User: Here are the two sequences, both numbered sequentially along the chain.
Target, an adhesin from Gammaproteobacteria (possibly one domain of it): MRMIFTFIFLLPALALADTTTYLCNYGSYSDQEGNHKVKNKFELNFIVDKDTSKSYLLGNNGSSEVKLFESSDQLAFIEITATGNLMTTAIDSKFNSVHSRNSIMFGEMLPSQYYGKCEVK
Binder, a nanobody, as the starting template: QVQLQESGGGLVQAGGSLRLSCKASGIIVEAYDMTWYRQAPGKERELVALITAEGTTKTVDSVKGRFTISRDNVQNTVYLEMNNLKPEDTAVYYCNAEDLSGVDEYWGQGTQVTVSS

Predicted structure:
């Protein structure tokens, strides 16, 4: 029995909160060495709370606040991780998505770009 | 519940070798960026070696050519092969896992490596 789940965004009793969930799955990625198939499930779960104008990226044991930018044709989520990595996620009007990771480790750039699709829940 | 359990540390003479292991449960190491850190007494924790979920490996310059990070996805274990050990490699070595989203991060308890001259 799984005891771990996010209660912050599953407290619907306080509100018929105007929240939207984007569940994104990525099947391929590219890096400096070319294009690759994602071997293990890679899923991102974004929660947008329109009442507070805040957005979150959910993990197994917690969440991180992310910054949302909207336009008529796309969404973008911006995350800076605790280690200082910049991550962005774009979702177009057909729910195609790109998740980009930029890392600098040991003075070297370690970029990758994941390709997938999202569904709205 | 996620656990990272380091093993393989100990006392070794300079020039010797050790292999550290980080066995994971509750996560799949292949889906995570896996990092070895170390911390000597009175010093800041420092990055030693990384294997990304994508399989890219990096090591800090001071151990380049001597330490090798690898993983065994069947055993769900990450290794640090340490060769030509020096007294300055003496530290507690920690395994770290960070998921690709950057939301989840896990640490092991550490394993002591002591290199005598």
């Amino acid at each position: 029995m799984r005891m771990i789940f996010t209660f912050i965004f599953l407290l619907p009793a306080l509100a018929l909160a105007d929240t939207t969930t984007y569940l994104c799955n990525y099947g391929s990625y590219s890096d400096q060495e070319g294009n690759h198939k994602v071997k293990n499930k890679f899923e991102l779960n974004f929660i947008v709370d329109k009442d507070t104008s805040k957005s979150y990226l959910l993990g197994n044991n917690g969440s991180s606040e992310v910054k949302l930018f909207e336009s008529s044709d796309q969404l973008a989520f911006i995350e800076i991780t605790a280690t200082g990595n910049l991550m962005t996620t774009a979702i177009d009007s057909k729910f195609n998505s790109v998740h980009s990771r930029n890392s600098i480790m040991f003075g070297e750039m370690l970029p990758s770009q994941y390709y997938g699709k999202c569904e709205v829940k | 519940q996620v656990q990272l359990q380091e093993s393989g540390g100990g006392l070794v003479q300079a020039g010797g070798s050790l292999r550290l292991s980080c066995k994971a449960s509750g996560i799949i190491v292949e889906a995570y960026d896996m990092t070895w850190y170390r911390q000597a007494p009175g010093k800041e924790r420092e990055l030693v070696a990384l294997i990304t979920a994508e399989g890219t490996t990096k090591t800090v310059d001071s151990v380049k050519g001597r330490f090798t990070i690898s993983r065994d996805n069947v055993q769900n274990t990450v290794y640090l092969e340490m060769n030509n050990l020096k007294p300055e490699d003496t530290a507690v070595y920690y395994c770290n896992a960070e998921d690709l989203s950057g939301v989840d991060e896990y640490w092991g308890q550490g394993t002591q490596v002591t290199v005598s001259s």
Where do they meet?

Model: The site is mostly strands, with some loops. On the target, Phe42, Leu57, Met105, Phe106 and Tyr114 offer greasy or aromatic surface, Arg101 is positive, and Asp31, Glu33 and Glu108 are negative. In the binder, Asp33 and Glu54 form salt bridges with the target's Arg101, and Lys58 forms one with its Glu108. Binder Leu100 sits against the target's Phe42 and Tyr114, while binder Ser101 and Val103 lie by its Leu57. The structures are computed, and so is every effect given here, which rests on a structure prediction model's score for the interface; nothing is measured.

User: Start with p.Glu30Trp. What is at stake?

Model: Glu30, in CDR1, hydrogen-bonds to the target's Asn40. The mutant is expected to be a weaker binder, so the template stays. The model doesn't settle where Trp30 goes. Perhaps a large, mostly nonpolar ring is a poor substitute for an acid beside a polar asparagine.

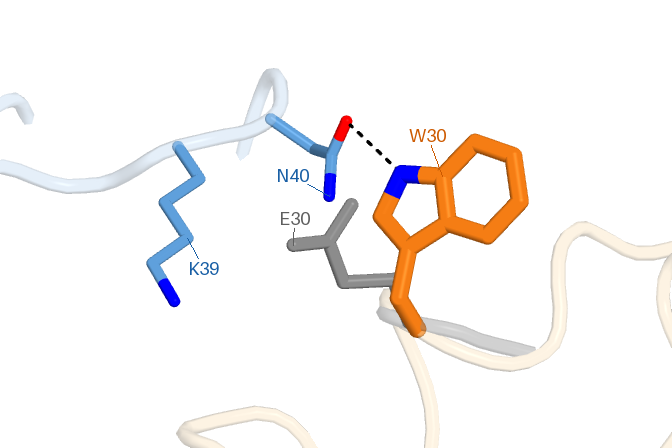
Close-up of p.Glu30Trp, with the old side chain gray, the new one orange, and the target's Lys39 and Asn40 blue. These views use one predicted model apiece and draw its polar contacts as dashes; the text counts only contacts that most of the models share.

User: Next is p.Ser101Glu, in CDR3.

Model: Ser101 is a small residue resting against the target's Leu57. With glutamate there, the design ranks worse, and the template is kept. The new side chain has no reliable position in the model. A likely reason is that a charge gains little beside a hydrophobic leucine.

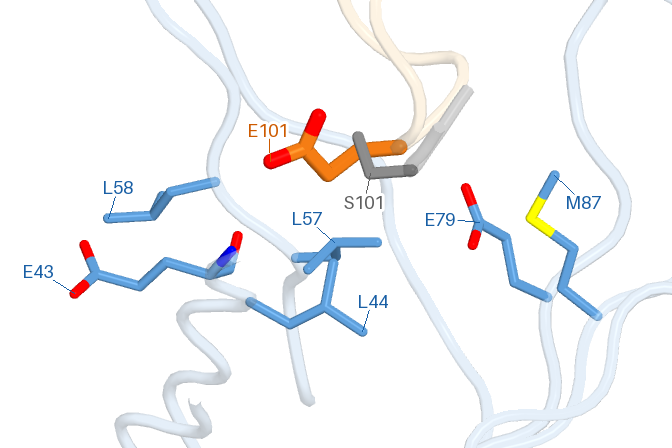
Close-up of p.Ser101Glu, with the target's Glu43, Leu44, Leu57, Leu58, Glu79 and Met87.

User: What if two leucines shrink together, p.Leu50Ala and p.Leu100Val?

Model: Leu50, in CDR2, touches the target's Met105. Leu100, in CDR3, lies against Phe42 and Tyr114, and its backbone hydrogen-bonds to Arg101, all on the target. The double mutant ranks about level with the template, which stays. Ala50 still meets Met105, and Val100 keeps its neighbours and also touches Arg101. Both replacements remain nonpolar, which may be why little changes.

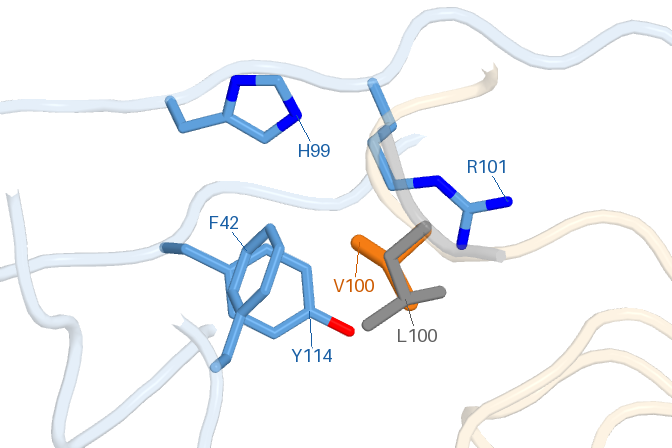
Close-up of p.Leu100Val, made alongside p.Leu50Ala, with the target's Phe42, His99, Arg101 and Tyr114.

User: And p.Leu50Glu, again with p.Leu100Val?

Model: The starting contacts are the same: Leu50 on the target's Met105, Leu100 on its Phe42 and Tyr114. This pair is expected to be a weaker binder, and the template doesn't move. Neither new side chain is placed with confidence. Since p.Leu100Val is shared with the previous mutant, suspicion falls on Glu50, probably because it puts a charge where a nonpolar side chain met methionine.

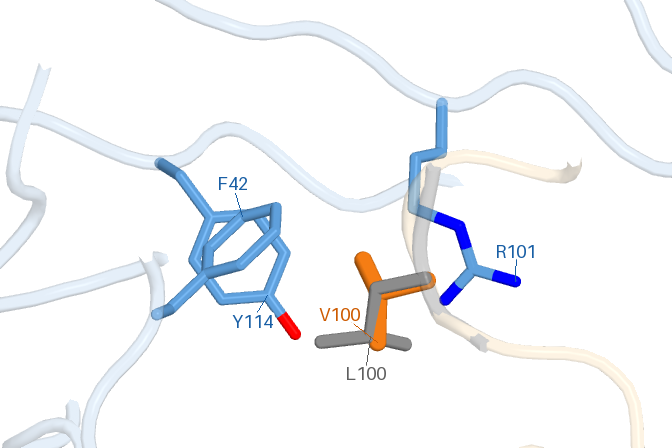
Close-up of p.Leu100Val, made alongside p.Leu50Glu, with the target's Phe42, Arg101 and Tyr114.

User: Now p.Val103Met, a longer side chain in CDR3.

Model: Val103 nestles against the target's Leu57, Gly59 and Ser63. The change makes no real difference to the ranking, so the template stays. Met103 keeps all three contacts and adds the target's Ser64, while binder Ser101 loses its touch on Leu57. One nonpolar side chain seems to stand in for another here.

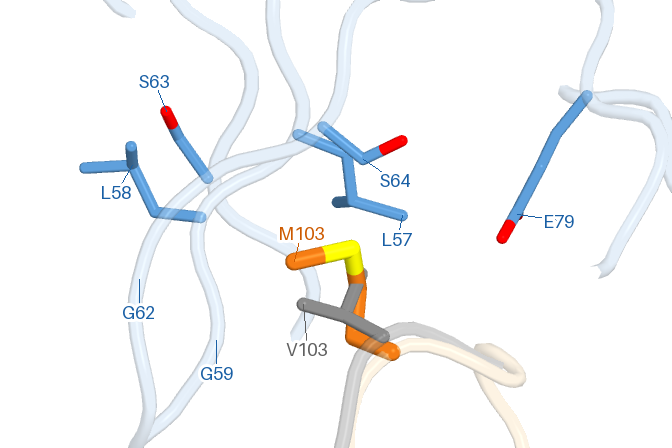
Close-up of p.Val103Met, with the target's Leu57, Leu58, Gly59, Gly62, Ser63, Ser64 and Glu79.

User: What about p.Tyr32His in CDR1?

Model: Tyr32 only grazes the target's Asn60. The mutant is expected to be a stronger binder and becomes the template. Yet His32 makes no lasting contact with the target, and binder Glu54 no longer rests against the target's Tyr114. The contacts don't account for the gain.

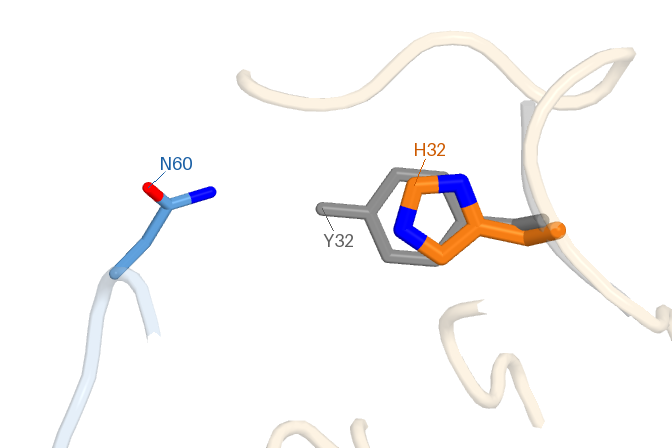
Close-up of p.Tyr32His, with the target's Asn60.

User: On this new template, how does p.Ser101Glu do?

Model: Ser101 still sits on the target's Leu57. The glutamate mutant ranks worse here too, and His32 stays in an otherwise unchanged template. This time Glu101 is placed, touching the target's Leu44, Leu57 and Gly59. Elsewhere, binder Glu54 loses its salt bridge with the target's Arg101 and its hydrogen bond to Ser112. A charge among leucines remains a plausible cost, and the weakened Glu54 contacts may add to it.

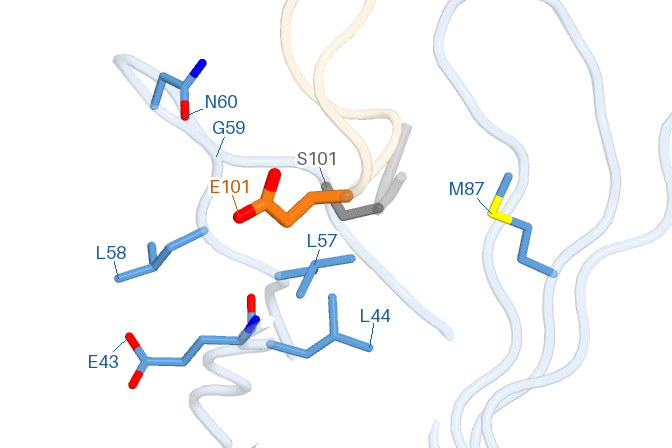
Close-up of p.Ser101Glu on the His32 template, with the target's Glu43, Leu44, Leu57, Leu58, Gly59, Asn60 and Met87.

User: Then two changes in CDR2, p.Thr52Ser and p.Glu54Gln.

Model: Thr52 has only a fleeting contact with the target's Leu110. Glu54 does far more: it lies on Tyr29, forms a salt bridge with Arg101, and hydrogen-bonds to Ser112 and Tyr114, all on the target. The pair ranks about the same as the template, which is kept. Ser52 holds no steady contact. Gln54 loses the salt bridge and the Ser112 bond but keeps Tyr29 and the hydrogen bond to Tyr114. Glutamine's similar size and polarity may preserve enough.

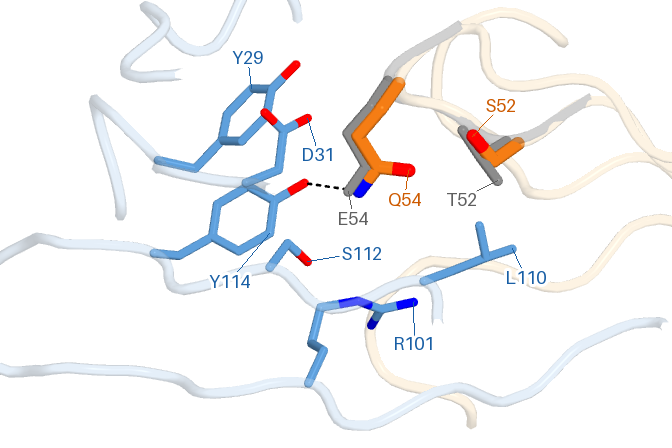
Close-up of p.Glu54Gln and p.Thr52Ser, with the target's Tyr29, Asp31, Arg101, Leu110, Ser112 and Tyr114.

User: Back to position 50, with p.Leu50Ile.

Model: Leu50 now touches the target's Met105 and Phe106. The isoleucine mutant ranks better and is the new template. Its contacts look thinner, though: Ile50 keeps Met105 but not Phe106, binder Leu47 leaves Met105, and the backbone of binder Leu100 loses its hydrogen bond to Arg101. Ile50 does stay nonpolar, but the contacts don't explain an improvement.

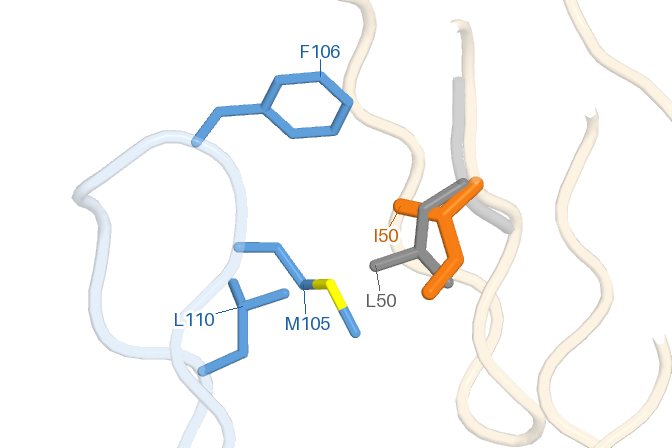
Close-up of p.Leu50Ile, with the target's Met105, Phe106 and Leu110.

User: How about p.Thr52Ser with p.Ser101Thr?

Model: Thr52 brushes the target's Leu110, and Ser101 rests on its Leu57. Together the changes are expected to give a much weaker binder, so the template holds. Thr101 reaches both Leu44 and Leu57, binder Thr56 gains Leu110, and the Leu100 backbone bond to Arg101 returns. None of that explains so large a drop, and the two changes can't be separated here.

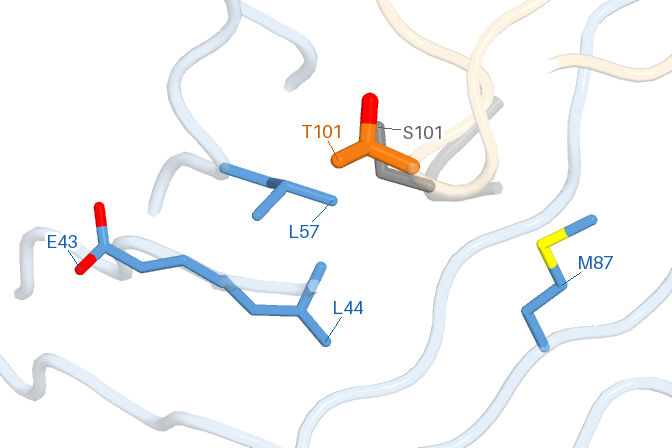
Close-up of p.Ser101Thr, made alongside p.Thr52Ser, with the target's Glu43, Leu44, Leu57 and Met87.

User: Next is another CDR2 pair, p.Thr56Lys and p.Thr57Ala.

Model: Thr56 has a marginal contact with the target's Leu110, and Thr57 has no steady one. The double mutant ranks better and becomes the template. Lys56 forms salt bridges with the target's Asp31 and Glu33 and lies along Leu110, while Ala57 still touches nothing. A positive charge near two acids is the likely source of the gain, though the pair was only tried together.

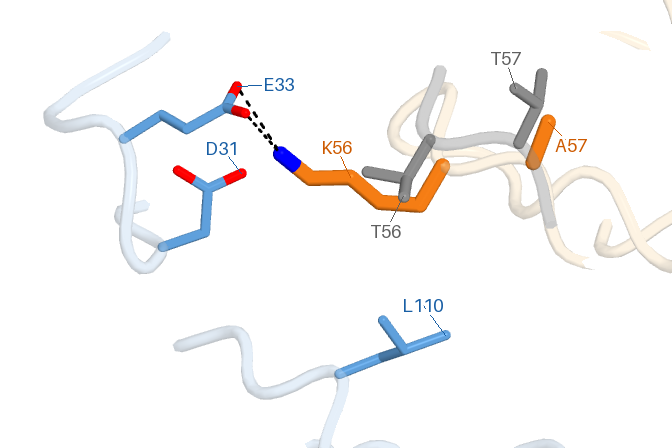
Close-up of p.Thr56Lys and p.Thr57Ala, with the target's Asp31, Glu33 and Leu110.

User: Would an aromatic suit CDR3, as p.Leu100Tyr?

Model: Leu100 is in contact with the target's Phe42, Arg101 and Tyr114. The tyrosine mutant is expected to be a weaker binder, leaving the template as it was. Tyr100 holds on to Phe42 and Tyr114 but not Arg101. Its larger, more polar side chain may suit this mostly aromatic spot less well than leucine.

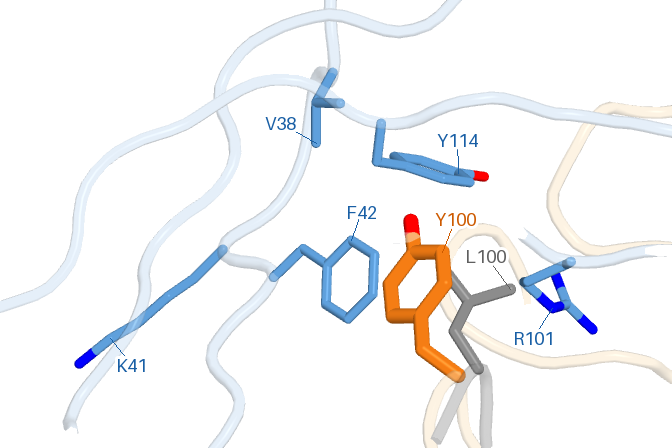
Close-up of p.Leu100Tyr, with the target's Val38, Lys41, Phe42, Arg101 and Tyr114.

User: Consider p.Lys58Arg, which keeps the charge.

Model: Lys58 forms a salt bridge with the target's Glu108 and lies against Phe106, Glu108 and Leu110. The swap leaves the ranking essentially unchanged, and the template keeps its lysine. Arg58 reproduces every one of those contacts, as might be expected when one long, positive side chain replaces another.

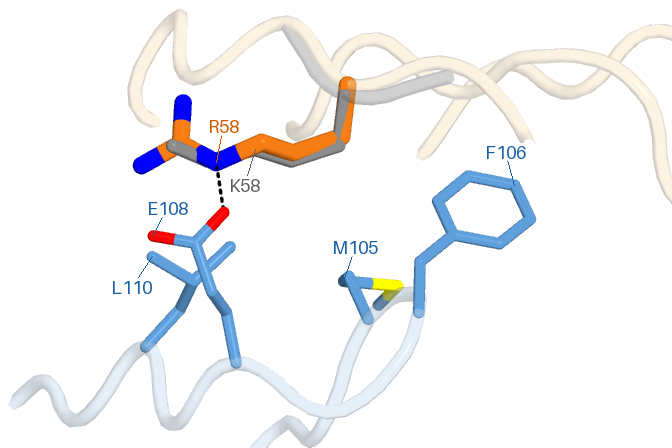
Close-up of p.Lys58Arg, with the target's Met105, Phe106, Glu108 and Leu110.

User: With Lys56 now in place, what does p.Ser101Glu do?

Model: Ser101 is still against the target's Leu57. The mutant ranks worse, and the template is unchanged. Glu101 touches Leu44 and Leu57, and binder Ile28, Val103 and Asp104 gain contacts with the target's Asn40, Gly62 and Asn61. More contacts don't mean a better ranking; the charge beside leucines again seems the likeliest problem.

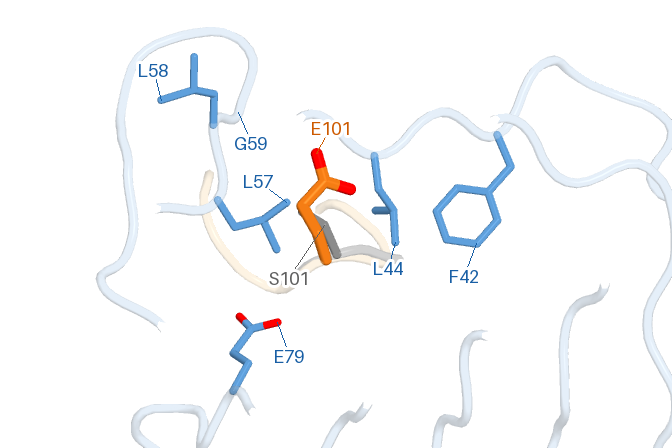
Close-up of p.Ser101Glu on the Lys56 template, with the target's Phe42, Leu44, Leu57, Leu58, Gly59 and Glu79.

User: In CDR1, what about p.Ala31Leu?

Model: Ala31 touches the target's Asn40. The larger side chain ranks about the same, so alanine stays in the template. Leu31 also meets Asn40, and binder Ile28 joins it there, but binder Glu30 loses a salt bridge with the target's Lys39. Those shifts may roughly cancel.

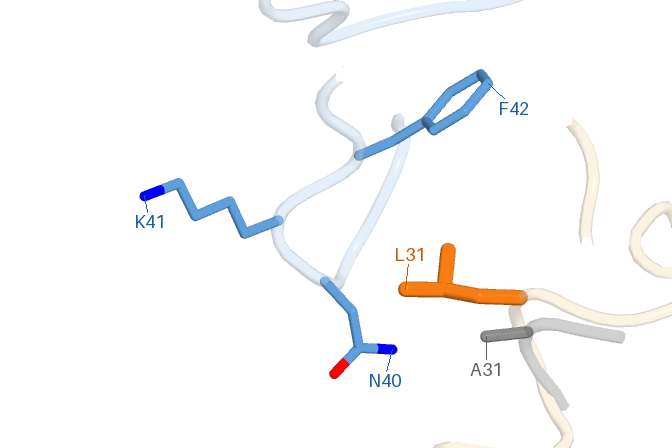
Close-up of p.Ala31Leu, with the target's Asn40, Lys41 and Phe42.

User: And p.Asp33Tyr, also in CDR1?

Model: Asp33 forms a salt bridge with the target's Arg101. Replacing it is expected to make a weaker binder, and the template keeps the aspartate. Tyr33 still lies against Arg101, and binder Glu98 picks up a salt bridge to it, but binder Glu54 loses its own. Tyrosine has no negative charge to offer the arginine, which probably matters.

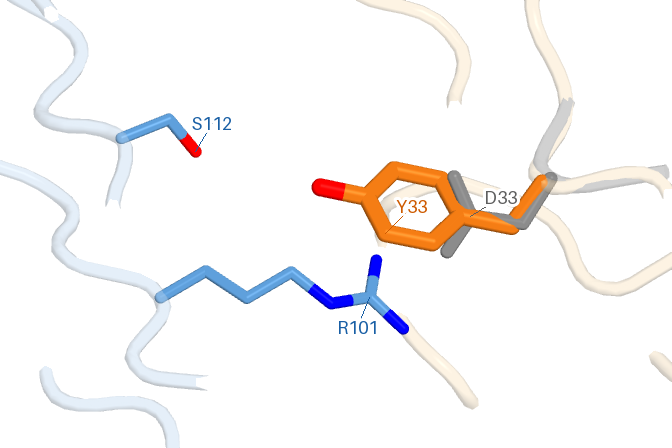
Close-up of p.Asp33Tyr, with the target's Arg101 and Ser112.

User: What happens with p.Glu54Ser?

Model: Glu54 touches the target's Tyr29, Ser112 and Tyr114, forms a salt bridge with Arg101, and hydrogen-bonds to Ser112 and Tyr114. The serine mutant ranks far worse, so the template stands. Ser54 keeps only Tyr29. Losing the charge can't be the whole story, since glutamine, tried with p.Thr52Ser, was about neutral. Serine's short side chain, which drops the Tyr114 hydrogen bond that glutamine keeps, is a likelier reason.

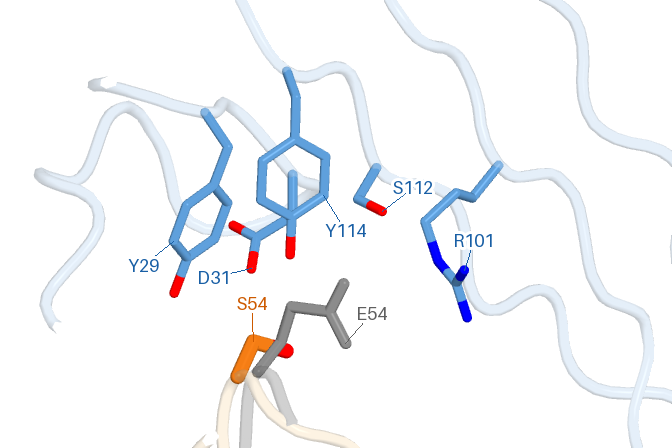
Close-up of p.Glu54Ser, with the target's Tyr29, Asp31, Arg101, Ser112 and Tyr114.

User: Now p.Ser101Glu and p.Val103Met together.

Model: Ser101 rests on the target's Leu57; Val103 covers Leu57, Gly59 and Ser63. The pair is expected to be a weaker binder, and the template remains. Glu101 touches Leu44 and Leu57, while Met103 extends to Leu58 and Ser64. As p.Val103Met alone was neutral on an earlier template, the glutamate is the likelier burden.

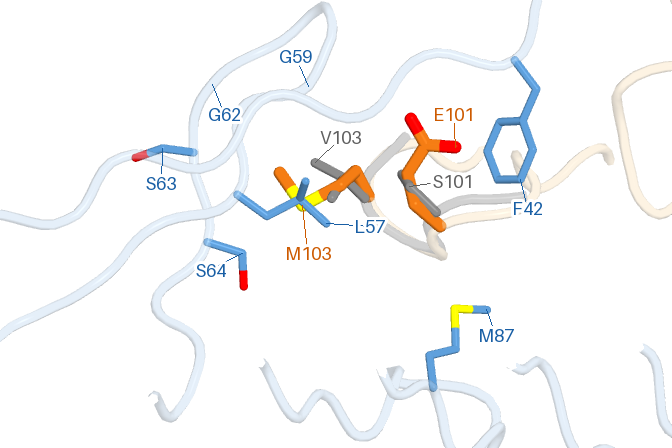
Close-up of p.Val103Met and p.Ser101Glu, with the target's Phe42, Leu57, Gly59, Gly62, Ser63, Ser64 and Met87.

User: Which design comes out on top?

Model: The template carrying p.Tyr32His, p.Leu50Ile, p.Thr56Lys and p.Thr57Ala. It ranks far better than the starting design, and its predicted interface is confident, though whether it truly binds is unknown.
Best design: QVQLQESGGGLVQAGGSLRLSCKASGIIVEAHDMTWYRQAPGKERELVAIITAEGKAKTVDSVKGRFTISRDNVQNTVYLEMNNLKPEDTAVYYCNAEDLSGVDEYWGQGTQVTVSS

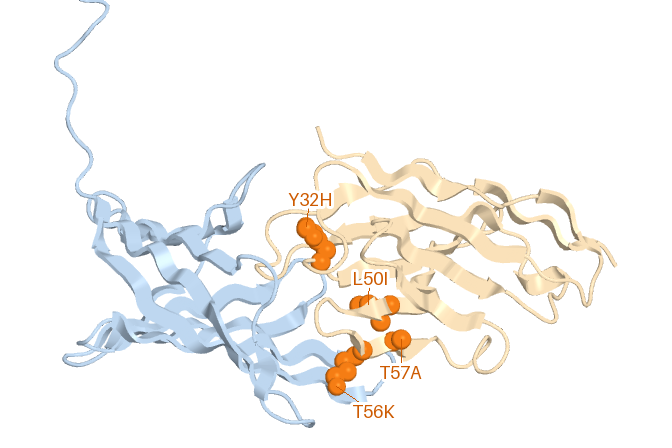
The whole complex, with the target pale blue, the binder pale orange, and the side chains that differ from the start shown as orange spheres.

User: So what does this target want from a binder?

Model: The predictions favor matching its charges first. For the target's Arg101, keep an acid at binder position 33. Position 54 needs a side chain long enough to hydrogen-bond to Tyr114: glutamate serves, glutamine looked tolerable alongside p.Thr52Ser, and serine is far too little. Keep a positive residue at 58 for the target's Glu108, where lysine and arginine do equally well. Lysine at 56 probably helps by meeting Asp31 and Glu33, though it came with p.Thr57Ala.

Nonpolar contacts come next. Position 50 favors isoleucine over leucine, and glutamate there looks harmful. Position 100 favors leucine over tyrosine; valine was only tried in pairs. Position 103 accepts valine or methionine.

At 101, keep the small serine. Glutamate ranked worse on every template, and threonine did far worse, though paired with p.Thr52Ser. At 30, avoid swapping the glutamate for tryptophan. Position 31 tolerates alanine or leucine, and histidine at 32 is favored for reasons the contacts don't show.